This site asks a binder to solve two chemical problems at once. Part of the surface is greasy, built from methionine, leucine, valine, proline and phenylalanine side chains that favor being covered. Threaded through it are charges of both signs, acidic and basic, with polar groups between them. A good partner must bury the greasy parts without leaving the charged and polar ones unsatisfied.

The target is a Roadblock/LAMTOR2 domain-containing protein from Methanomicrobiales, and the sequence shown may be one domain of it. The binder is an antibody Fv. H: marks its heavy chain and L: its light chain; a residue without a prefix belongs to the target. Numbering is sequential along each chain. All structures and binding effects here are computed: presumably reasonable guesses, not measurements.

Target sequence: MLKQILNKFLILHDVQAAIVIQENGEIIQSMKSGIMIKEELQEVIATIMLDSKKTAAQFGNASLSMVFVEFSDHFLILGPVMEEFYLVVIAKNTANIGQITYEMKKNQDAIVSLL

Starting design, the first running best: VH: QVQLQESGAELVRPGASVKLSCKASGYTIAGYYVNWVKQRPGQGLEWIGNIFALWGTTNYNQKFKDKATLTVDKSSNTAYIQLSSPTSEDSAVYYCTRSYRKIQYWGQGTTLTVSA VL: DIQLTQSPALMSASPGEKVTMTCSASSSDVILYWYQQKPRSSPKPWIYLASNLTSGVPARFSGSGSGTSYSLTISSMEAEDAATYYCQQHLERPHTFGGGTKLELK

The two are predicted to dock like this:
Amino acid sequence: MLKQILNKFLILHDVQAAIVIQENGEIIQSMKSGIMIKEELQEVIATIMLDSKKTAAQFGNASLSMVFVEFSDHFLILGPVMEEFYLVVIAKNTANIGQITYEMKKNQDAIVSLL
Amino acid sequence: QVQLQESGAELVRPGASVKLSCKASGYTIAGYYVNWVKQRPGQGLEWIGNIFALWGTTNYNQKFKDKATLTVDKSSNTAYIQLSSPTSEDSAVYYCTRSYRKIQYWGQGTTLTVSA
Amino acid sequence: DIQLTQSPALMSASPGEKVTMTCSASSSDVILYWYQQKPRSSPKPWIYLASNLTSGVPARFSGSGSGTSYSLTISSMEAEDAATYYCQQHLERPHTFGGGTKLELK
Repeated sequence: MLKQILNKFLILHDVQAAIVIQENGEIIQSMKSGIMIKEELQEVIATIMLDSKKTAAQFGNASLSMVFVEFSDHFLILGPVMEEFYLVVIAKNTANIGQITYEMKKNQDAIVSLL
Repeated sequence: QVQLQESGAELVRPGASVKLSCKASGYTIAGYYVNWVKQRPGQGLEWIGNIFALWGTTNYNQKFKDKATLTVDKSSNTAYIQLSSPTSEDSAVYYCTRSYRKIQYWGQGTTLTVSA
Repeated sequence: DIQLTQSPALMSASPGEKVTMTCSASSSDVILYWYQQKPRSSPKPWIYLASNLTSGVPARFSGSGSGTSYSLTISSMEAEDAATYYCQQHLERPHTFGGGTKLELK
């Protein structure tokens, strides 16, 4: 069930991975296509989300929505699914960010139902 | 223990806007969806929409998009549904629900009666 | 929208009878829930993810199905099982419900 929903991201142009990860760094489900993901990415994702939450708190009651990290040739897109769970999409920098974020929001509550 | 406590029964005149509440206890509402469900007397269940409390992002069943407005007050841990320009068609029981990790909680329901 | 069609709309069963009711979906492999509702009460979560019993649901209940076809089965009817049963899908918005199956004690 969750694999099938995550596969909706892999069929998008230039998307290489879709990952549901818990705040503690535990991967709940990942789907990937031709990309090698090192174990250290889990800890890096957790650190990014923690620091992004702290940053959002500096703006009063602002809530974290999405985090975008651009490398020279890739994007890392992180969004909350629910308390303690995040959806992470990894794509080439030629990918359609708007299409990816639309699918992330569209499928959020279906992912919640499977957790 | 998680509970969703809904506001008490309401009797309103046609056209008088009404706001129903769903207070969460035993958890912090911010990290979860709150769903709203309508049931007319003797009828089935209809999903009105939901709100992701953290973002305030709403998703509406198209049937209810011009009728219902979903909001959350994170500081009071309470979700709301506001019904605009009520008619007799809006007389129903309104439930709030929350899903988390394959578990669902339902409020007791609020009966809304729109006087003829 | 994903339509859920429950069948039959109304059925009766004697104590001890096996009961089976169905929920057909217009899309494949939906995220399916079942609810039991008695008069003047809120719906009760009954079966989640098509086949898993909610805590406190008697072992005589079971859920099965995949693709577009799902069922709720009571292996041996008891008087307390008389209720209306609804299915709901969470795959796509709106999270539609089926029309319900009313189960009466014969």

## Variant 1: H:F52->Q

H:F52 sits in CDR-H2, where its ring packs against M82 and Q108. The change swaps that ring for a polar amide. How is the thermodynamic favourability of binding affected by H:F52->Q?

Prediction: It is essentially unaffected, and the running best stays as it was. H:Q52 now hydrogen-bonds to the backbone of V81, while nearby H:W55 loses its packing on S65. A polar contact probably makes up for the greasy one lost.

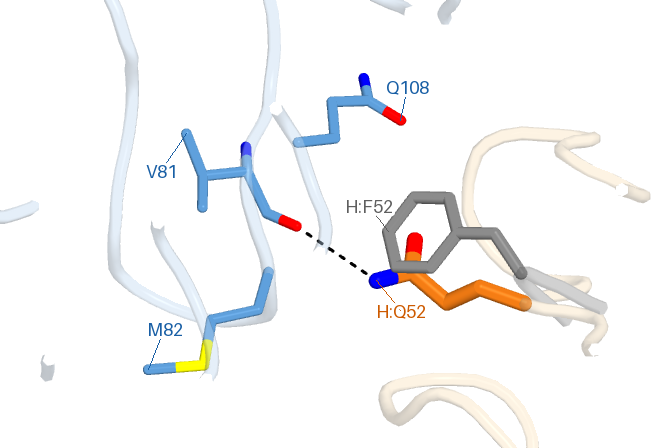
Close-up of H:F52->Q with target residues V81, M82 and Q108; the old side chain is gray, the new one orange and the target blue. Here and below, any dashes link polar atoms that lie close in one sampled model; some don't hold up in repeat predictions, and the text doesn't count them.

## Variant 2: H:G31->S

H:G31, in CDR-H1, has no side chain, and meets the target through a backbone-to-backbone hydrogen bond with E83. Relative to the running best, would H:G31->S be expected to raise or lower binding to the target?

Prediction: Neither; it would likely leave binding about unchanged, so the running best stays. The modelled backbone bond disappears and H:S31 only grazes M82 and E83, but H:W55 gains packing on M104. That gain may offset the loss.

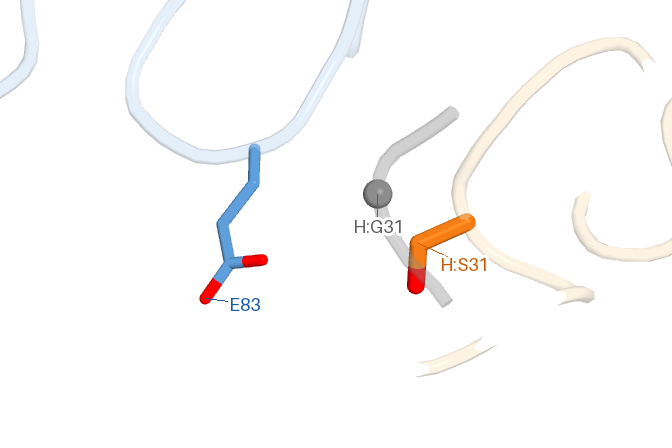
Close-up of H:G31->S with target residue E83.

## Variant 3: H:Y100->F, H:R101->H, H:K102->R and L:R93->G

Three changes fall in CDR-H3, where H:Y100 packs on M82, and H:R101 and H:K102 pack on L115. The fourth is in CDR-L3, where L:R93 hydrogen-bonds to the backbone of K105 and K106, packs on K106 and forms a salt bridge with D109. Explain whether this four-change variant gains or loses affinity for the target compared with the running best.

Prediction: It loses affinity, by a large margin, and the running best stays. The model finds no dependable placement, so there are no new contacts to read. Glycine cannot replace arginine's charge beside D109, which may contribute, but the four changes came together and none can be singled out.

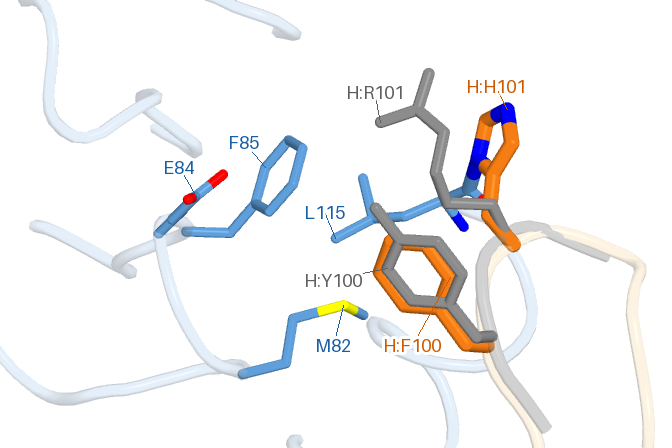
Close-up of H:R101->H and H:Y100->F with target residues M82, E84, F85 and L115.

## Variant 4: H:Y32->H

H:Y32, in CDR-H1, lays its ring against E83, an acidic loop residue. The change puts a smaller, more basic ring there. Label the H:Y32->H variant as gain, loss, or neutral with respect to binding.

Prediction: Gain, and a large one; this variant becomes the running best. H:H32 still packs on E83 and now hydrogen-bonds to it. Further along, H:Y100 gains a hydrogen bond to E84, and H:R101 gives up its packing on L115 for a salt bridge with E84. Histidine likely helps by pairing a ring with a polar group suited to an acidic neighbor.

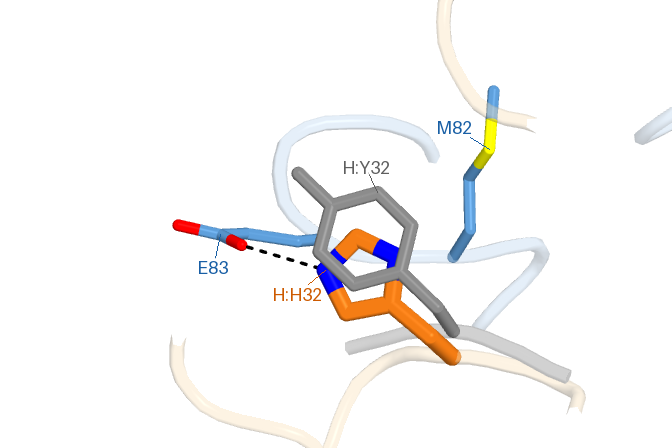
Close-up of H:Y32->H with target residues M82 and E83.

## Variant 5: L:H90->L

L:H90, in CDR-L3, both hydrogen-bonds to and packs on S113, near the end of a target helix. Leucine is similar in bulk but nonpolar. How is the thermodynamic favourability of binding affected by L:H90->L?

Prediction: It goes down, and the running best stays. L:L90 keeps the packing on S113 but not the hydrogen bond. L:L91 picks up packing on I5, while L:H95 loses its hydrogen bond to D109. The likely reason is that leucine cannot satisfy a polar serine.

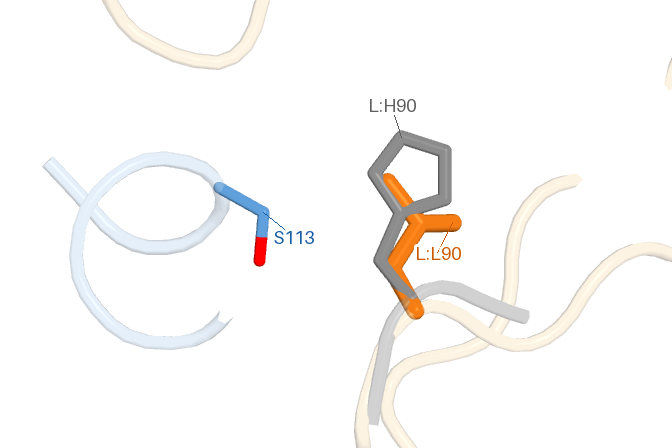
Close-up of L:H90->L with target residue S113.

## Variant 6: L:R93->K

In the running best, L:R93 hydrogen-bonds to the backbone of K105, packs on K106 and forms a salt bridge with D109. Lysine keeps the positive charge. Relative to the running best, would L:R93->K be expected to raise or lower binding to the target?

Prediction: Lower it, most likely; the running best stays. L:K93 keeps the salt bridge, packs on D109 and hydrogen-bonds to the backbone of K106 instead. L:H95, however, loses its hydrogen bond to D109, which may be where the cost lies.

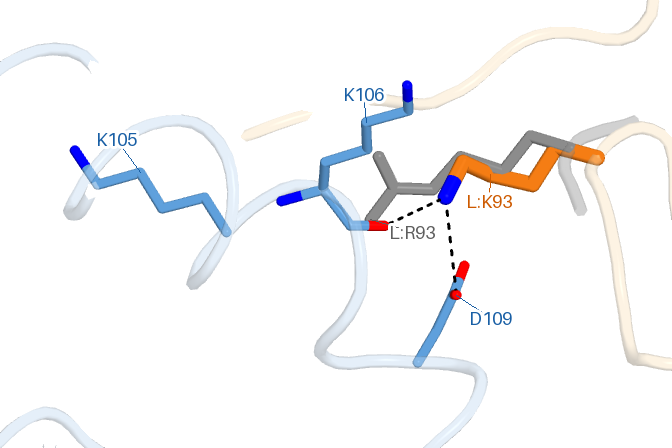
Close-up of L:R93->K with target residues K105, K106 and D109.

## Variant 7: H:N50->Y

H:N50, in CDR-H2, is a small polar residue that hydrogen-bonds to D109. Tyrosine is also able to hydrogen-bond, but is much larger. Explain whether the H:N50->Y variant gains or loses affinity for the target compared with the running best.

Prediction: It loses affinity, heavily, and the running best stays. No reliable pose emerges, so the contacts cannot say why. The added bulk is a plausible cause.

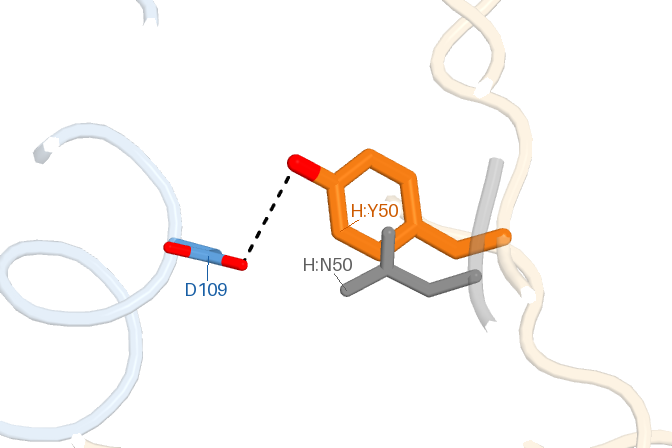
Close-up of H:N50->Y with target residue D109.

## Variant 8: H:H32->K

H:H32, carried in the running best, packs on E83 and hydrogen-bonds to it. Lysine brings a full positive charge on a flexible chain. Label the H:H32->K variant as gain, loss, or neutral with respect to binding.

Prediction: Loss, and a large one; the running best stays. The model cannot settle the complex, leaving no contacts to compare. Opposite charges alone would have suggested attraction, so positive charge is evidently not enough here; the missing ring may matter.

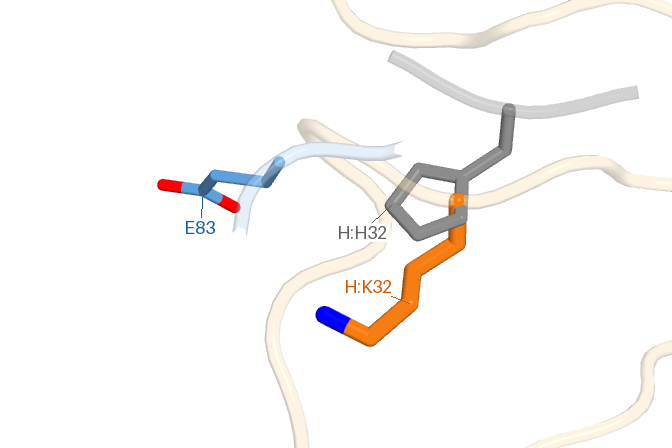
Close-up of H:H32->K with target residue E83.

## Variant 9: H:Y100->I, L:Y33->H, L:L91->M and L:R93->Y

H:Y100 packs on M82, E83 and F85, and hydrogen-bonds to E84 and to the backbone of E83. L:Y33, in CDR-L1, packs on S113 and hydrogen-bonds to its backbone. L:L91 only skims I5 and A110, while L:R93 pairs with D109, packs on K106 and hydrogen-bonds to the backbone of K105. How is the thermodynamic favourability of binding affected by these four changes?

Prediction: It goes down sharply, and the running best stays. Again no trustworthy pose results. Isoleucine cannot make the hydrogen bonds of H:Y100's side chain, and tyrosine lacks arginine's charge, so either could hurt; the combination does not reveal which does.

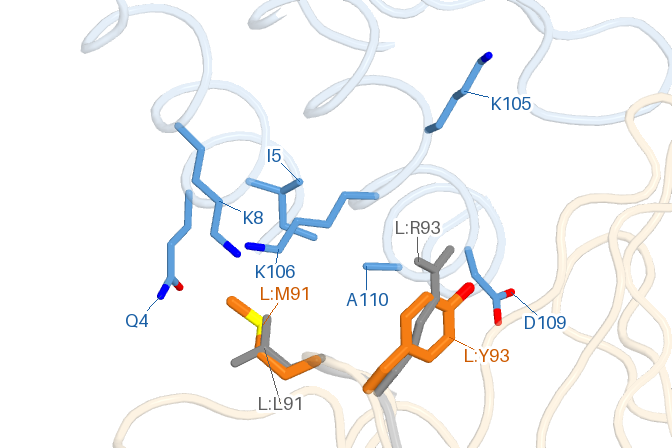
Close-up of L:R93->Y and L:L91->M with target residues Q4, I5, K8, K105, K106, D109 and A110.

## Variant 10: H:Y33->V

H:Y33, in CDR-H1, packs on Q108, D109 and V112 along a target helix and hydrogen-bonds to Q108. Valine is smaller and nonpolar. Relative to the running best, would H:Y33->V be expected to raise or lower binding to the target?

Prediction: Neither; it would likely leave binding about unchanged, and the running best stays. H:V33 just brushes Q108 and V112. Meanwhile H:F52 gains packing on V81, and H:L54 packs on P80 and makes a backbone hydrogen bond to S65. These neighboring gains may compensate.

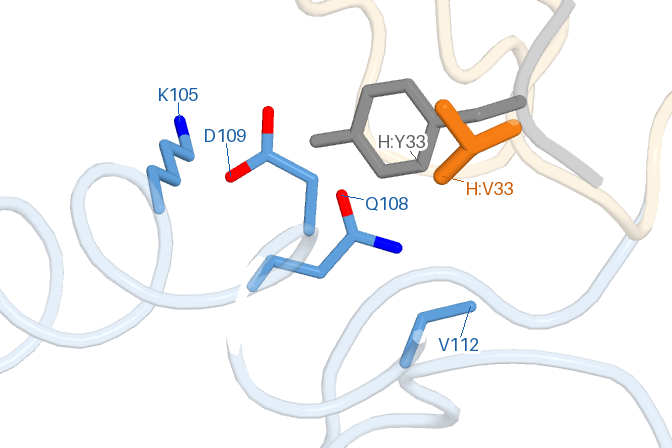
Close-up of H:Y33->V with target residues K105, Q108, D109 and V112.

## Variant 11: H:W55->L

H:W55, in CDR-H2, spreads its large ring system over S65, M66, P80 and K105, and hydrogen-bonds to S65. Leucine is greasy too, but smaller and not aromatic. Explain whether the H:W55->L variant gains or loses affinity for the target compared with the running best.

Prediction: It loses affinity, by a wide margin, and the running best stays. The model gives no firm pose. Leucine probably covers too little of this surface, and it cannot hydrogen-bond through its side chain.

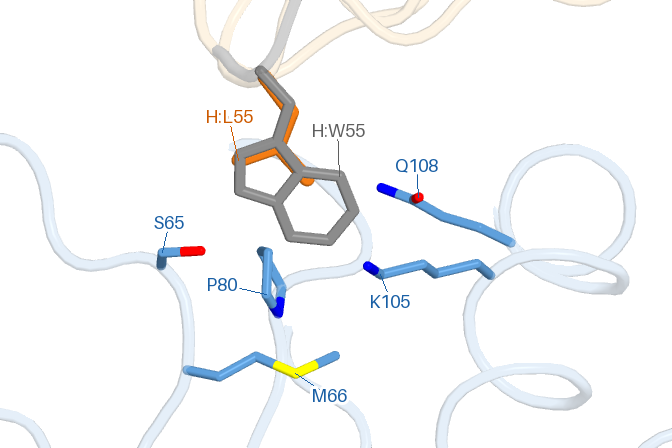
Close-up of H:W55->L, the variant laid onto the earlier design's pose, with target residues S65, M66, P80, K105 and Q108.

## Variant 12: H:S99->L

H:S99, at the start of the CDR-H3 contacts, makes only slight contact with V112. Leucine is larger and greasy. Label the H:S99->L variant as gain, loss, or neutral with respect to binding.

Prediction: Gain; this variant becomes the running best. H:L99 packs on S113, and H:K102 gains a hydrogen bond to the backbone of L115. The larger side chain likely fills space that serine left underused.

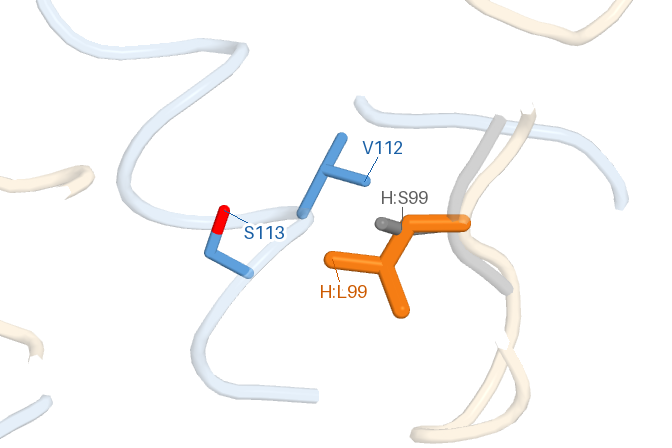
Close-up of H:S99->L with target residues V112 and S113.

## Variant 13: H:G31->K, H:Y33->F, L:V30->I and L:R93->K

H:G31 shares a backbone-to-backbone hydrogen bond with E83. H:Y33 packs on Q108, D109 and V112 and hydrogen-bonds to Q108. L:V30, in CDR-L1, scarcely meets M1. L:R93 forms a salt bridge with D109, packs on K106 and hydrogen-bonds to the backbone of K105 and K106. How is the thermodynamic favourability of binding affected by making all four changes?

Prediction: It goes up, and all four changes carry forward in the new running best. H:K31 keeps the backbone bond and packs on E83; H:F33 keeps the packing but not the hydrogen bond. L:I30 remains marginal, and L:K93 keeps the salt bridge and the bond to the backbone of K106. Nearby, H:F52 packs on V81 and M82, and H:W55 gains G79 but loses its hydrogen bond to S65. Lysine's charge beside E83 may help, though the credit cannot be divided.

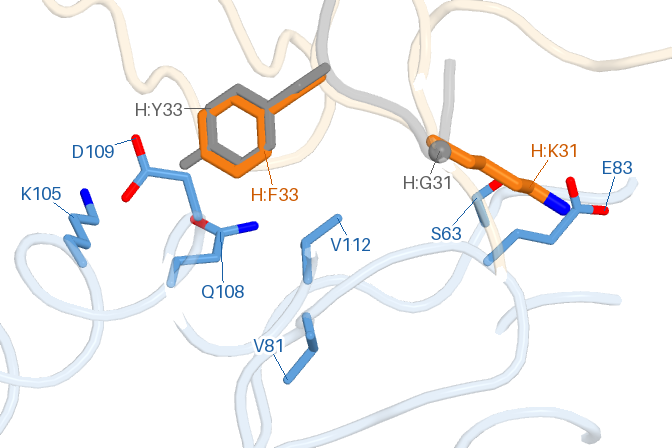
Close-up of H:Y33->F and H:G31->K with target residues S63, V81, E83, K105, Q108, D109 and V112.

## Variant 14: L:Y33->A

L:Y33 hydrogen-bonds to the backbone of S113. Alanine removes nearly the whole side chain. Relative to the running best, would L:Y33->A be expected to raise or lower binding to the target?

Prediction: Neither; it would likely leave binding about unchanged, and the running best stays. L:A33 has no lasting contact with the target, and H:K102 loses its bond to the backbone of L115, while H:L54 gains packing on L64. The lost hydrogen bonds apparently contribute little, or are offset.

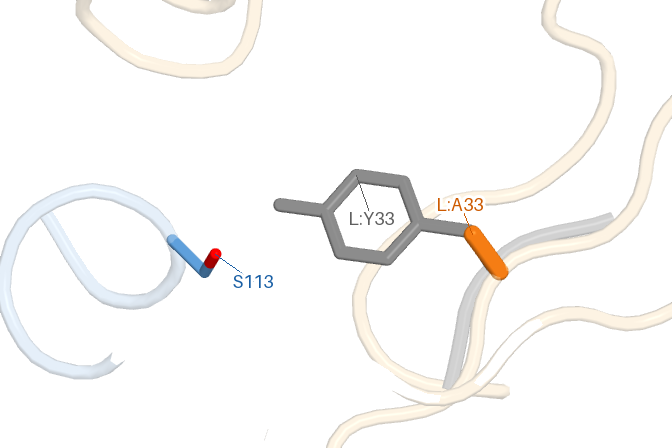
Close-up of L:Y33->A with target residue S113.

## Variant 15: H:W55->R

In the running best, H:W55 packs on M66, G79, P80, M104 and K105, and its backbone hydrogen-bonds to K105. Arginine is long, but charged rather than aromatic. Explain whether the H:W55->R variant gains or loses affinity for the target compared with the running best.

Prediction: It loses affinity, and the running best stays. H:R55 hydrogen-bonds to S65 and packs on S65, M66 and P80, but no longer reaches G79, M104 or K105. H:L54 trades S65 for P80, and L:H95 loses its hydrogen bond to D109. A positive charge near K105 is probably a poor substitute for a broad ring.

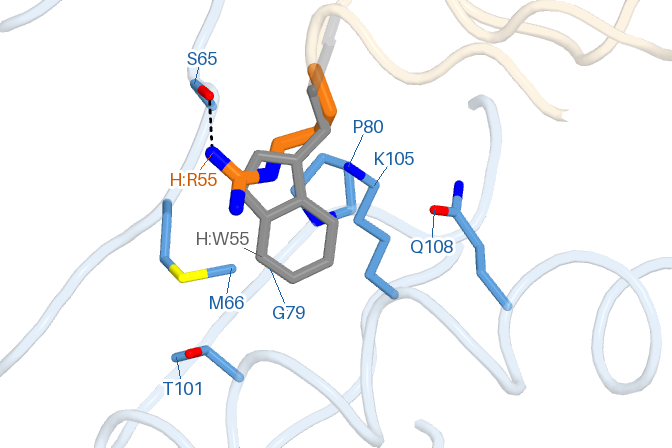
Close-up of H:W55->R with target residues S65, M66, G79, P80, T101, K105 and Q108.

## Variant 16: L:L91->I

L:L91, in CDR-L3, makes little more than glancing contact with A110. Isoleucine has the same size and greasiness but a different branching. Label the L:L91->I variant as gain, loss, or neutral with respect to binding.

Prediction: Neutral, or close to it; the running best stays. L:I91 packs on I5, and L:I31 adds packing on S113. Such a conservative swap probably alters too little to matter.

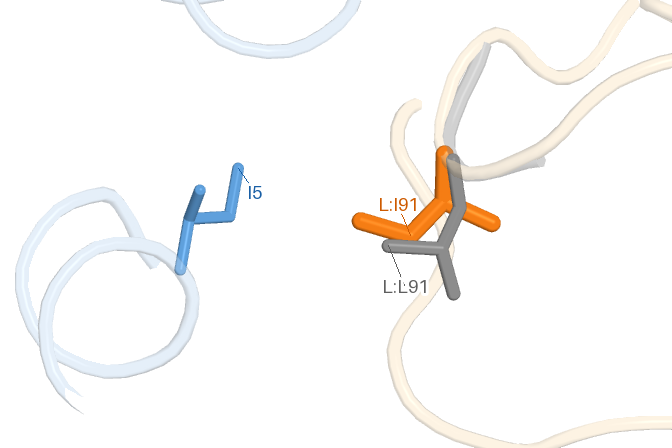
Close-up of L:L91->I with target residue I5.

## The best design overall

The overall best is the variant 13 design, which carries H:Y32->H, H:S99->L, H:G31->K, H:Y33->F, L:V30->I and L:R93->K. Its predicted binding is far better than the start's.

Final design: VH: QVQLQESGAELVRPGASVKLSCKASGYTIAKHFVNWVKQRPGQGLEWIGNIFALWGTTNYNQKFKDKATLTVDKSSNTAYIQLSSPTSEDSAVYYCTRLYRKIQYWGQGTTLTVSA VL: DIQLTQSPALMSASPGEKVTMTCSASSSDIILYWYQQKPRSSPKPWIYLASNLTSGVPARFSGSGSGTSYSLTISSMEAEDAATYYCQQHLEKPHTFGGGTKLELK

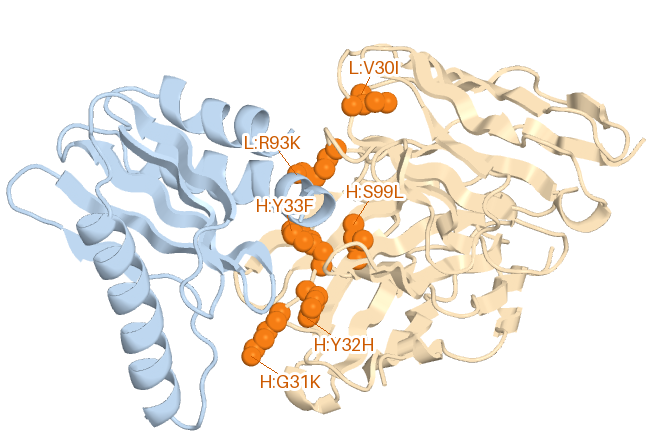
The whole final complex, target pale blue and binder pale orange, with the side chains that differ from the start as orange spheres.

## What this target wants from a binder

The predictions favor a broad aromatic at H:55, where tryptophan covers the surface around M66, P80 and K105; both leucine and arginine cost binding. At H:32, beside acidic E83, they favor histidine over tyrosine and, by a wide margin, over lysine. At H:50 they favor small, polar asparagine facing D109, and bulky tyrosine is best avoided. At L:90 a residue able to hydrogen-bond with S113 is preferred to leucine, and at H:99 leucine is preferred to serine.

A positive charge at L:93 suits D109, but the choice of residue is less settled: lysine alone looks worse than arginine, yet it sits in the best design alongside other changes. Lysine at H:31 and phenylalanine at H:33 arrived in that same set, so their separate worth is unknown. H:Y100 and H:R101 make modelled contacts with E84, but were changed only in failing combinations, so keeping them is prudent rather than proven.

Other positions look forgiving in the backgrounds tried: H:52 accepts glutamine, H:31 serine, H:33 valine, L:33 alanine and L:91 isoleucine, all with little predicted effect. The broad lesson is to cover the greasy surface with large side chains, answer the acidic residues with suitably shaped polar or basic ones, and not to assume that matching charge is enough.